The starting design was a 92-residue minibinder that lay with its second and third helices against Rof, a transcriptional antiterminator from Gammaproteobacteria.

Target sequence: MTDDYRPVACSQHEAYEYAVLRQSMLDLNWHDEGGNRCRARVVPIDVVTRDRAEYLVVKQEDKVIRSIRLDRIIEAREVAGGEGQLDR

Starting binder: DNGNEMIEVTAEEVFEIALEEFARENSVEVEKFLEIIRKRVKRQLKRYADGMAYAGDEGSYLKDDSVVEISKYDLIRVIEFAKRLFEIVANQ

The predicted pose of the binder on its target:
């Protein structure tokens, strides 16, 4: 019932910081605010803290920028060059 | 003694340790990225030191000379994080 943020492990936070600096493309899976499973290829552009939570700021293929709470990310996988899953 | 022993450091000290260790092992100009890396080191150091408080307060970011208390294990982790950031920049 509570939607309080639970900080992710430091190693996971660090991996996002590395990906931002590398400008890595990620195949990202997460749950949205309604609990629906989402998946997209994104480029992480920052890790930010606000409102007692941490977010990964990403740019999707359609140039939409989205902030995703770190504790709602299910999986993030670097996309090897030229390969890559599309959408969602 | 052991990695759980607590010590006091500033963000500036942690950044300088990481930079010195990286520079000793490499010869690379990273000047334009130093501010970016320093900001991330401050963020990571606070995250290890404050835990729950970090998650809630945008206004309490560390200054370069802020003193924090951190375990030796966690200090090593922050230093290695910073060195990894320098490596990433150096390979660009």
């Amino acid at each position: 019932m509570t939607d309080d943020y639970r900080p992710v492990a430091c190693s996971q936070h660090e991996a996002y910081e590395y990906a931002v600096l590398r400008q890595s493309m990620l195949d990202l899976n997460w749950h949205d605010e309604g609990g629906n499973r989402c998946r997209a290829r994104v480029v992480p552009i920052d890790v930010v803290t606000r409102d007692r939570a941490e977010y990964l700021v990403v740019k999707q293929e359609d140039k939409v920028i989205r902030s995703i709470r770190l504790d709602r990310i299910i999986e993030a996988r670097e996309v090897a060059g030229g390969e890559g899953q599309l959408d969602r | 003694d052991n990695g759980n022993e607590m010590i006091e450091v500033t963000a500036e000290e942690v950044f300088e340790i990481a930079l010195e260790e990286f520079a000793r092992e490499n010869s690379v100009e990273v000047e334009k990225f130093l501010e970016i890396i320093r900001k991330r080191v401050k963020r990571q150091l606070k995250r290890y030191a404050d835990g729950m408080a970090y998650a809630g307060d945008e206004g309490s970011y560390l200054k370069d000379d802020s003193v924090v208390e951190i375990s030796k294990y966690d200090l090593i982790r922050v230093i290695e994080f910073a060195k990894r950031l320098f490596e990433i920049v150096a390979n660009q």

All structures and effects on binding described here were computed, not measured.

On binder helix 2, Arg40 and Arg43 formed salt bridges with target Glu17 and Asp46, and Arg47 with target Glu54, while Gln44 and Tyr48 hydrogen-bonded to target Glu14. Helix 3 was greasier, laying Phe81, Leu85, Ile88 and Val89 over the patch around target Tyr18 and Leu21. The connecting loop reached target Arg52. Each round mutated the parent sequence, the best binder so far, which was replaced only when a variant improved on it.

## Round 1: Position 52

For Met52 to Gly, the model expected binding to hold about level. This loop methionine had no stable partner, and glycine only grazed target Pro7, so there seemed little to lose or gain. The parent sequence stayed.

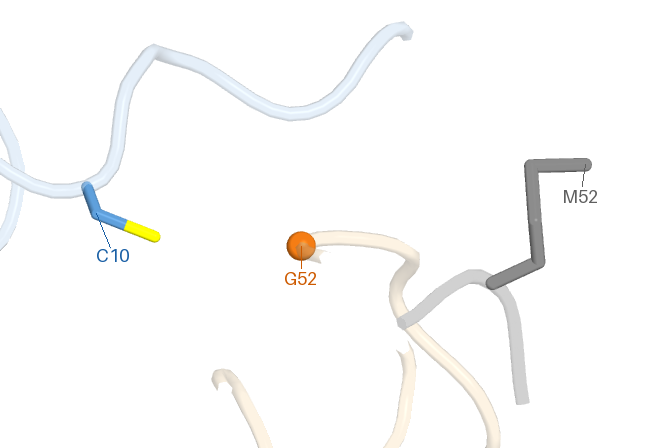
Met52 to Gly near target Cys10, with the old binder laid onto the new pose (old side chain gray, new orange, target residues blue). In every panel, a dashed line is a polar contact in that particular model; the text follows the consensus of the predictions, so the two can differ.

## Round 2: Position 61

Were Tyr61 to Lys adopted, the target was predicted to be held more weakly. The loop tyrosine made no lasting contact with Rof and the variant could not be placed reliably, so the contacts left this loss unexplained.

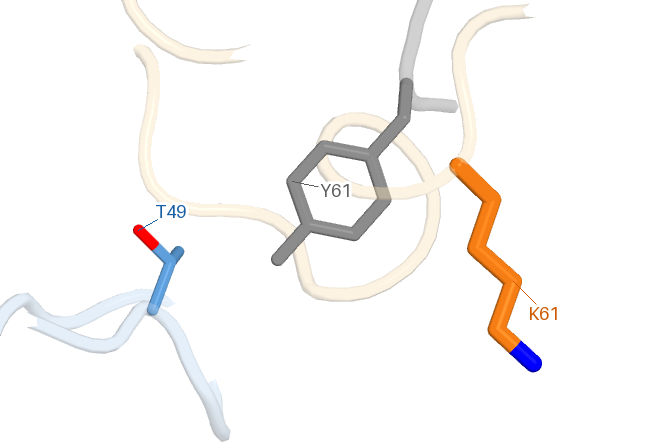
Tyr61 to Lys, with target Thr49.

## Round 3: Positions 43, 81 and 88

With Arg43 to Ser, Phe81 to Asn and Ile88 to Trp in place, modelled engagement was far worse than the parent's. Serine could not replace the arginine's salt bridges, and asparagine lacked the ring that had covered target Glu14, Glu17 and Tyr18. Tryptophan may have crowded target Leu21 and Arg22, though no dependable pose showed this.

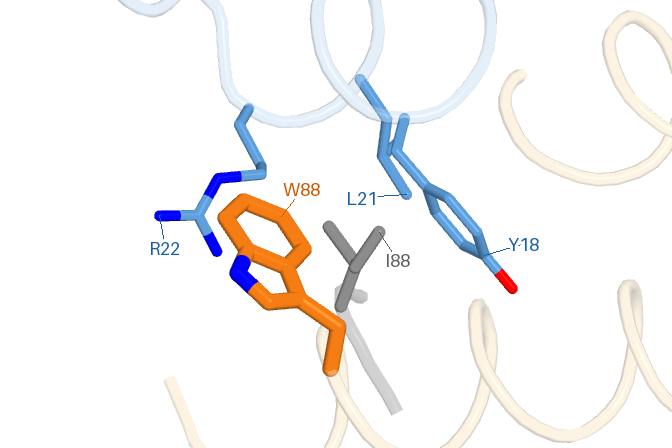
Ile88 to Trp, with target Tyr18, Leu21 and Arg22.

## Round 4: Position 55

For Ala55 to Pro, the model expected little change in binding. Alanine had shared a backbone hydrogen bond with target Arg52, whereas proline, which has no amide hydrogen, rested against that residue instead. The trade appeared even and was not kept.

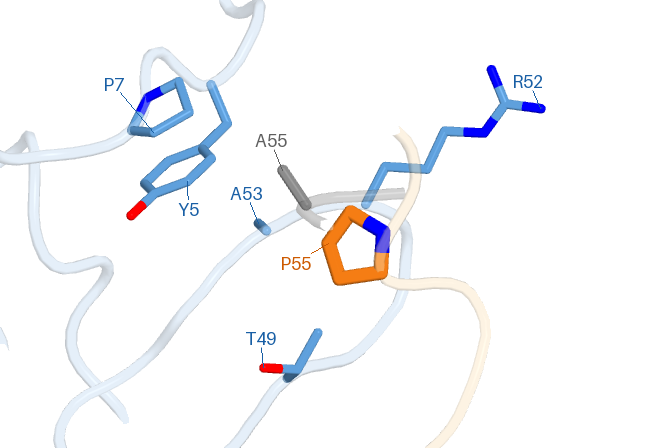
Ala55 to Pro, with target Tyr5, Thr49, Arg52 and Ala53.

## Round 5: Positions 44, 47 and 58

Adopting Gln44 to Trp, Arg47 to Lys and Glu58 to Ser was predicted to loosen the hold on Rof. The glutamine had hydrogen-bonded to target His13 and Glu14, a polar spot that probably suited a bulky indole poorly. The arginine had linked target Val8 and Glu54, while binder Glu58 had no regular partner. The new geometry was uncertain.

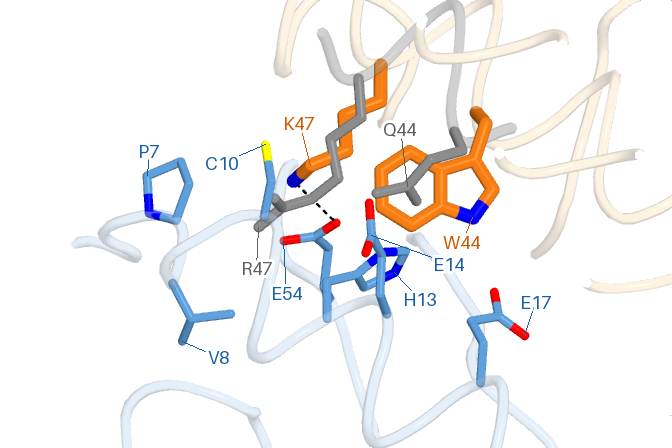
Arg47 to Lys and Gln44 to Trp, with target Val8, His13, Glu14 and Glu54.

## Round 6: Positions 85, 89 and 92

With Leu85 to Val, Val89 to Phe and Gln92 to Val, the target was engaged less well in the prediction. All three original residues had met target Leu21, the glutamine through a hydrogen bond to its backbone. No trustworthy pose emerged, but the loss suggested that hydrophobicity alone was not enough here.

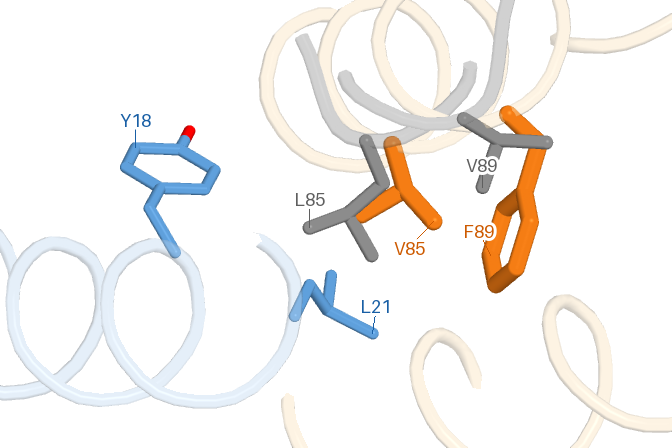
Leu85 to Val and Val89 to Phe, with target Tyr18 and Leu21.

## Round 7: Positions 47, 77 and 81

For Arg47 to Thr, Arg77 to Phe and Phe81 to Met, the model expected binding to fall steeply. The mutations removed the charges paired with target Glu54 and Glu14, along with the ring against target Tyr18. Leaving those acids uncompensated was a plausible cost, although the variant's placement was unreliable.

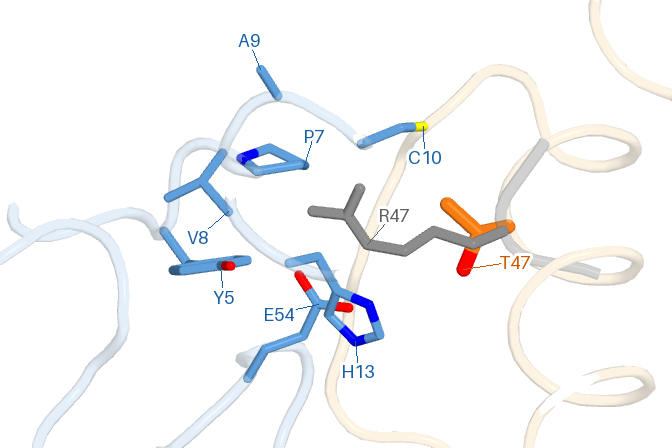
Arg47 to Thr laid onto the earlier pose, with target Val8, His13 and Glu54.

## Round 8: Positions 40, 47 and 55

Were Arg40 to Val, Arg47 to Ile and Ala55 to Leu adopted, the computed grip would weaken. Aliphatic side chains could not reproduce the salt bridges to target Glu17, Asp46 and Glu54, which probably mattered. Without a credible pose, the leucine's effect near target Arg52 remained unknown.

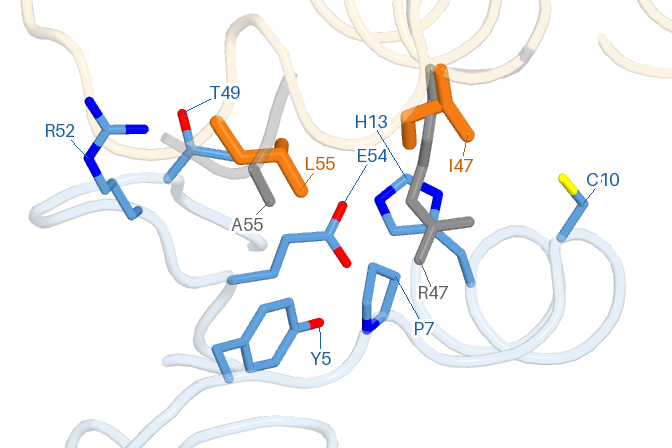
Arg47 to Ile and Ala55 to Leu, with target His13, Arg52 and Glu54.

## Round 9: Positions 44, 57 and 58

With Gln44 to Asn, Asp57 to Ser and Glu58 to Asp in place, predicted engagement was far better, and this became the parent sequence. The shorter amide kept its hydrogen bond to target Glu14 but gave up the one to His13. Binder Ser57 brushed target Thr49 and Arg52, binder Asp58 found no steady partner, and binder Arg47 stopped packing against target Glu54 while keeping the salt bridge. These contacts hardly explained so large a gain. Shedding a negative charge near an acidic target may have helped, but no mutation was tested alone.

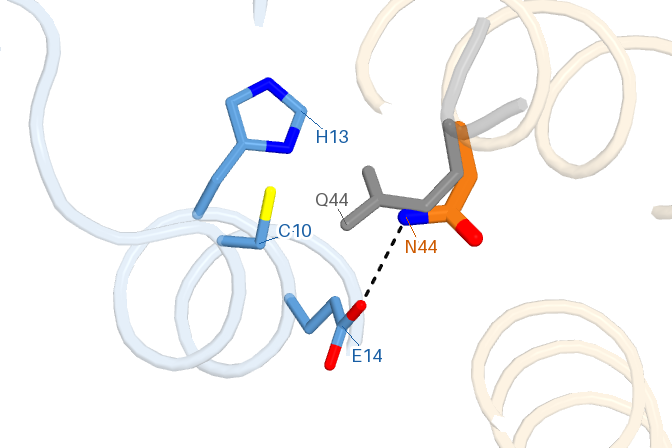
Gln44 to Asn, with target Cys10, His13 and Glu14.

## Round 10: Position 47

For Arg47 to Lys, the model expected a sharp drop in binding. Lysine still bonded to the backbone of target Val8, lay against His13 and paired with Glu54, and it even added Cys10. The contacts therefore gave no clear reason. Perhaps the flat guanidinium, with its several hydrogen donors, spanned these partners better than a single amine could.

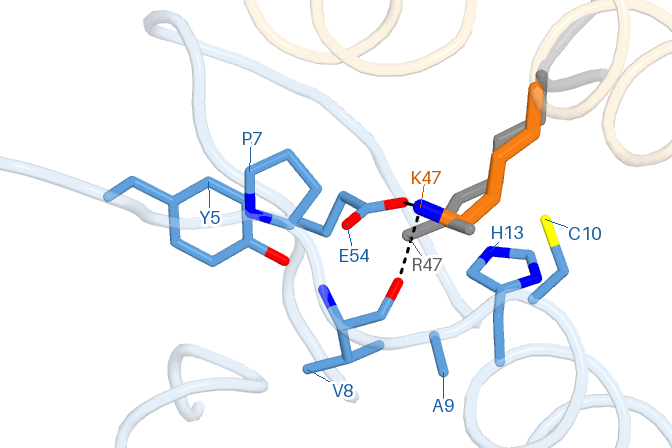
Arg47 to Lys, with target Val8, Cys10, His13 and Glu54.

## Round 11: Positions 43, 85 and 88

Taking on Arg43 to Leu, Leu85 to His and Ile88 to Asn was predicted to leave the target held much more weakly. The model could not settle on a pose. The chemistry looked inverted, with a hydrocarbon where target Glu17 and Asp46 had met a charge, and polar groups where target Tyr18 and Leu21 had met hydrocarbons.

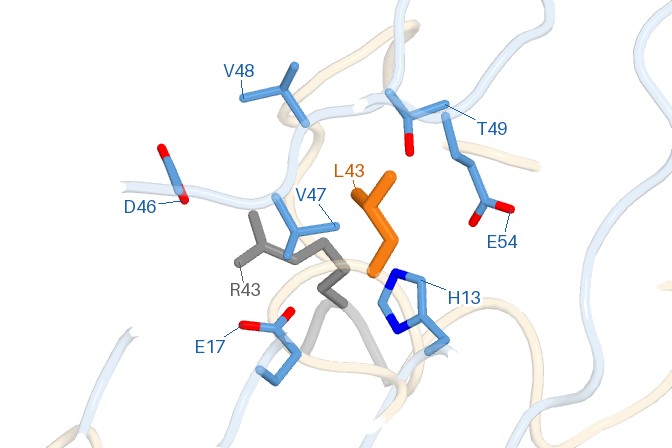
Arg43 to Leu laid onto the earlier pose, with target Glu17, Asp46 and Val47.

## Round 12: Position 15

With Phe15 to Val in place, the target was engaged better in the model, and the mutation was carried forward. Neither residue at this helix 1 position made persistent contact with Rof. Any effect was presumably indirect, perhaps through the packing of the binder's own helices.

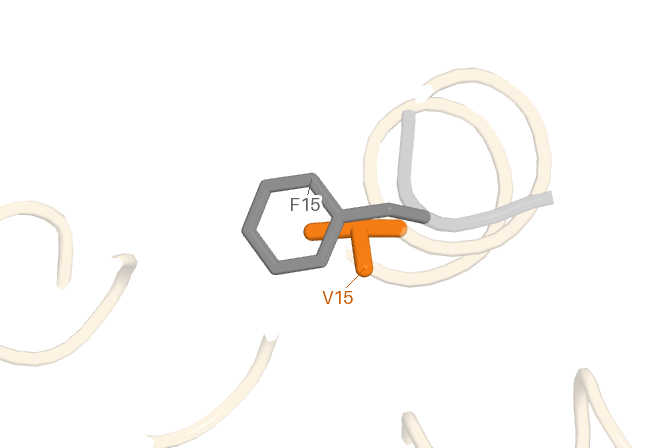
Phe15 to Val, with no target residue near enough to draw.

## Round 13: Positions 40, 55 and 85

For Arg40 to Tyr, Ala55 to Ser and Leu85 to Gln, the model expected binding to fall heavily, and it offered no firm pose. The alanine had by now only skimmed target Arg52. The likelier costs were losing the salt bridge to target Glu17 and bringing a polar amide to target Tyr18 and Leu21.

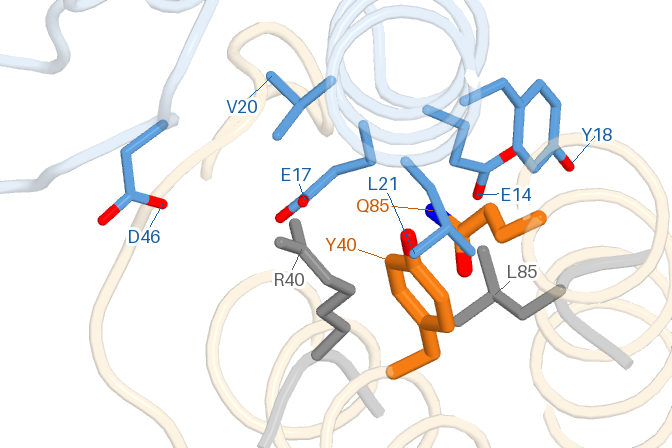
Leu85 to Gln and Arg40 to Tyr laid onto the earlier pose, with target Glu17, Tyr18 and Leu21.

## Round 14: Positions 54, 55 and 56

Adopting Tyr54 to Pro, Ala55 to Pro and Gly56 to Lys was predicted to tighten the hold, giving a new parent sequence. Where alanine had scarcely reached target Arg52, Pro55 nestled among target Tyr5, Thr49, Arg52 and Ala53. Its mutated neighbours touched Rof only lightly, and binder Arg40 regained its packing against target Glu17. Consecutive prolines may have stiffened the loop in a useful shape. Since Pro55 alone had been neutral in round 4, any benefit from it seemed to depend on context.

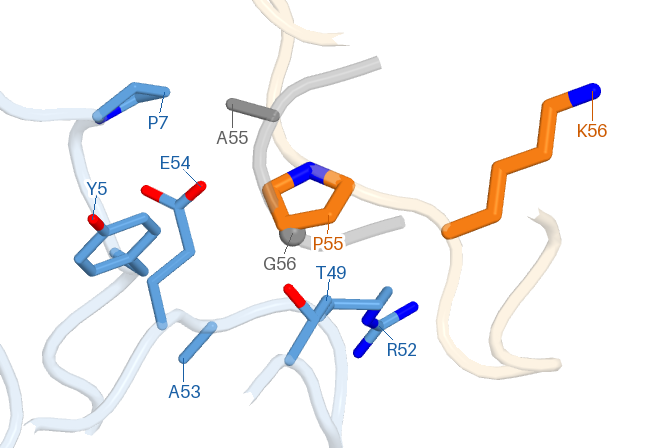
Ala55 to Pro and Gly56 to Lys, with target Tyr5, Thr49, Arg52 and Ala53.

## Round 15: Positions 40, 52 and 89

With Arg40 to Trp, Met52 to Tyr and Val89 to Tyr, computed engagement was far poorer than the parent's. The old side chains had rested on target Glu17, Pro7 and Leu21, respectively. Tryptophan forfeited a salt bridge, and any of the rings might have been too bulky, but the pose was too doubtful to tell.

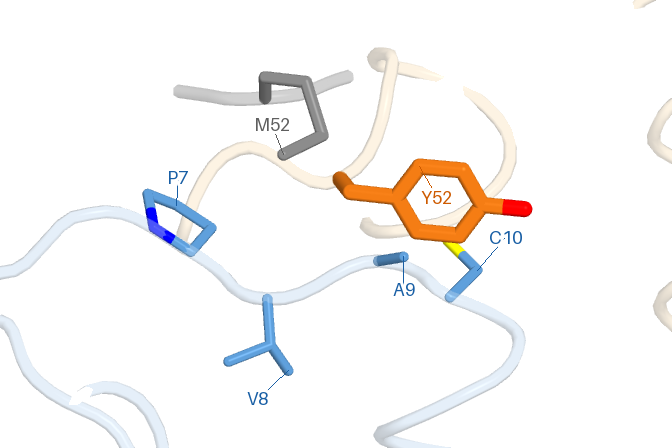
Met52 to Tyr laid onto the earlier pose, with target Pro7, Val8, Ala9 and Cys10.

## Round 16: Position 52

For Met52 to Gly, the model expected binding to fall. In this parent the methionine lay against target Pro7, which glycine could only graze. The same mutation had been harmless in round 1, probably because that contact had not yet formed.

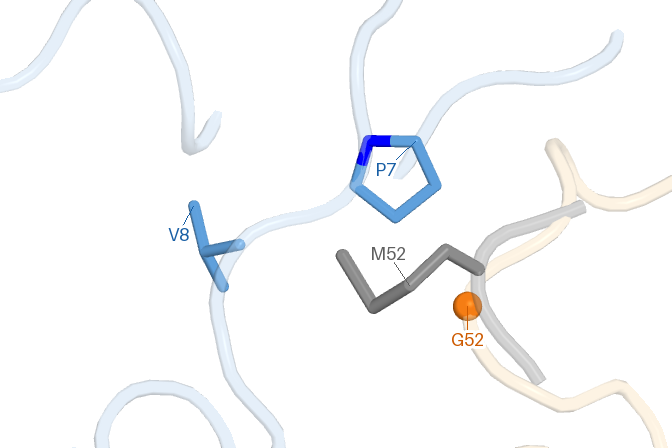
Met52 to Gly, with target Pro7 and Val8.

## Round 17: Positions 44, 57 and 88

Were Asn44 to Ser, Ser57 to His and Ile88 to Met adopted, the predicted hold would be far weaker. Ser44 lost the hydrogen bond to target Glu14, and His57 gave up packing against target Arg52 for a glancing contact with Thr49. Met88 kept the isoleucine's partners, making the other mutations the likelier causes.

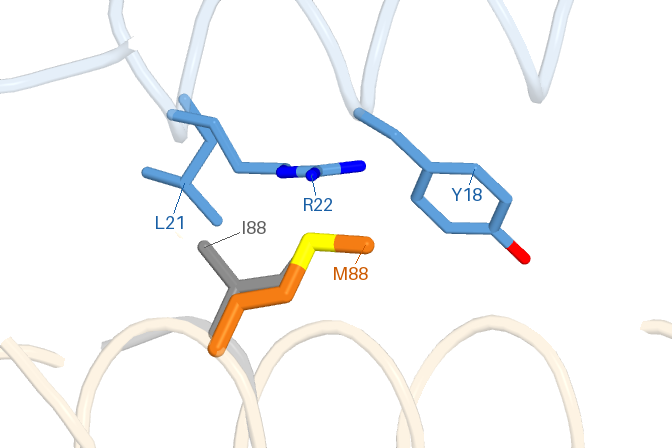
Ile88 to Met, with target Tyr18, Leu21 and Arg22.

## Round 18: Positions 43, 44 and 54

With Arg43 to Asp, Asn44 to Asp and Pro54 to Asp in place, modelled engagement was much worse, with no convincing pose. Carboxylates replaced the partners of target Glu14, Glu17 and Asp46, so repulsion was the natural inference. The loop also lost a proline that had lightly touched target Tyr5, Pro7 and Arg52.

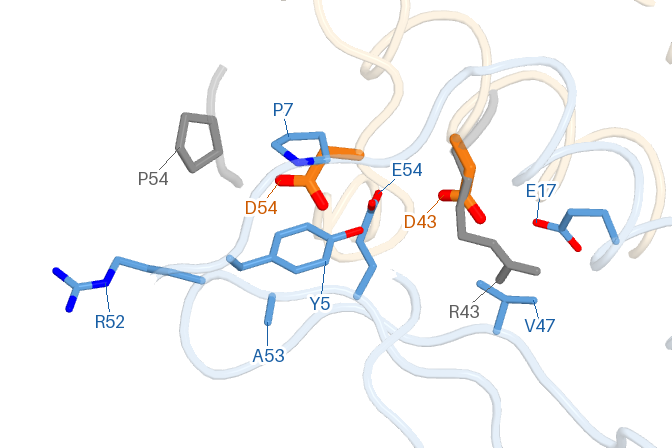
Arg43 to Asp and Pro54 to Asp laid onto the earlier pose, with target Tyr5, Pro7, Glu17 and Arg52.

## What the predictions favored

The best design came from round 14 and included the mutations of rounds 9 and 12. It was predicted to bind far better than the start, with a confidently modelled interface.

Final binder: DNGNEMIEVTAEEVVEIALEEFARENSVEVEKFLEIIRKRVKRNLKRYADGMAPPKSDGSYLKDDSVVEISKYDLIRVIEFAKRLFEIVANQ

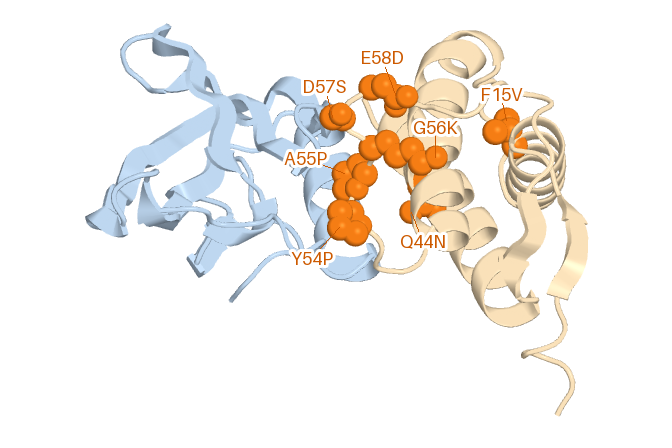
The final complex, with the target pale blue, the binder pale orange and side chains that differ from the start as orange spheres.

On binder helix 2, the predictions favored arginines at 40, 43 and 47, facing target Glu17, Asp46 and Glu54. The evidence was cleanest for Arg47, where even lysine fell far short. Target Glu14 took hydrogen bonds from neutral side chains, binder Asn44 and the never-varied Tyr48.

On helix 3, they favored an aromatic ring at 81 and branched aliphatic side chains at 85, 88 and 89 over target Tyr18 and Leu21, though these positions were only changed in combinations. In the binder's loop, they favored Met52 against target Pro7, prolines at 54 and 55, and a small serine at 57 beside target Arg52. Away from the interface, valine was preferred to phenylalanine at 15.

The predictions argued against combinations that put acidic or hydrophobic residues in place of the helix 2 arginines, or that brought polar or oversized side chains to the hydrophobic face of helix 3.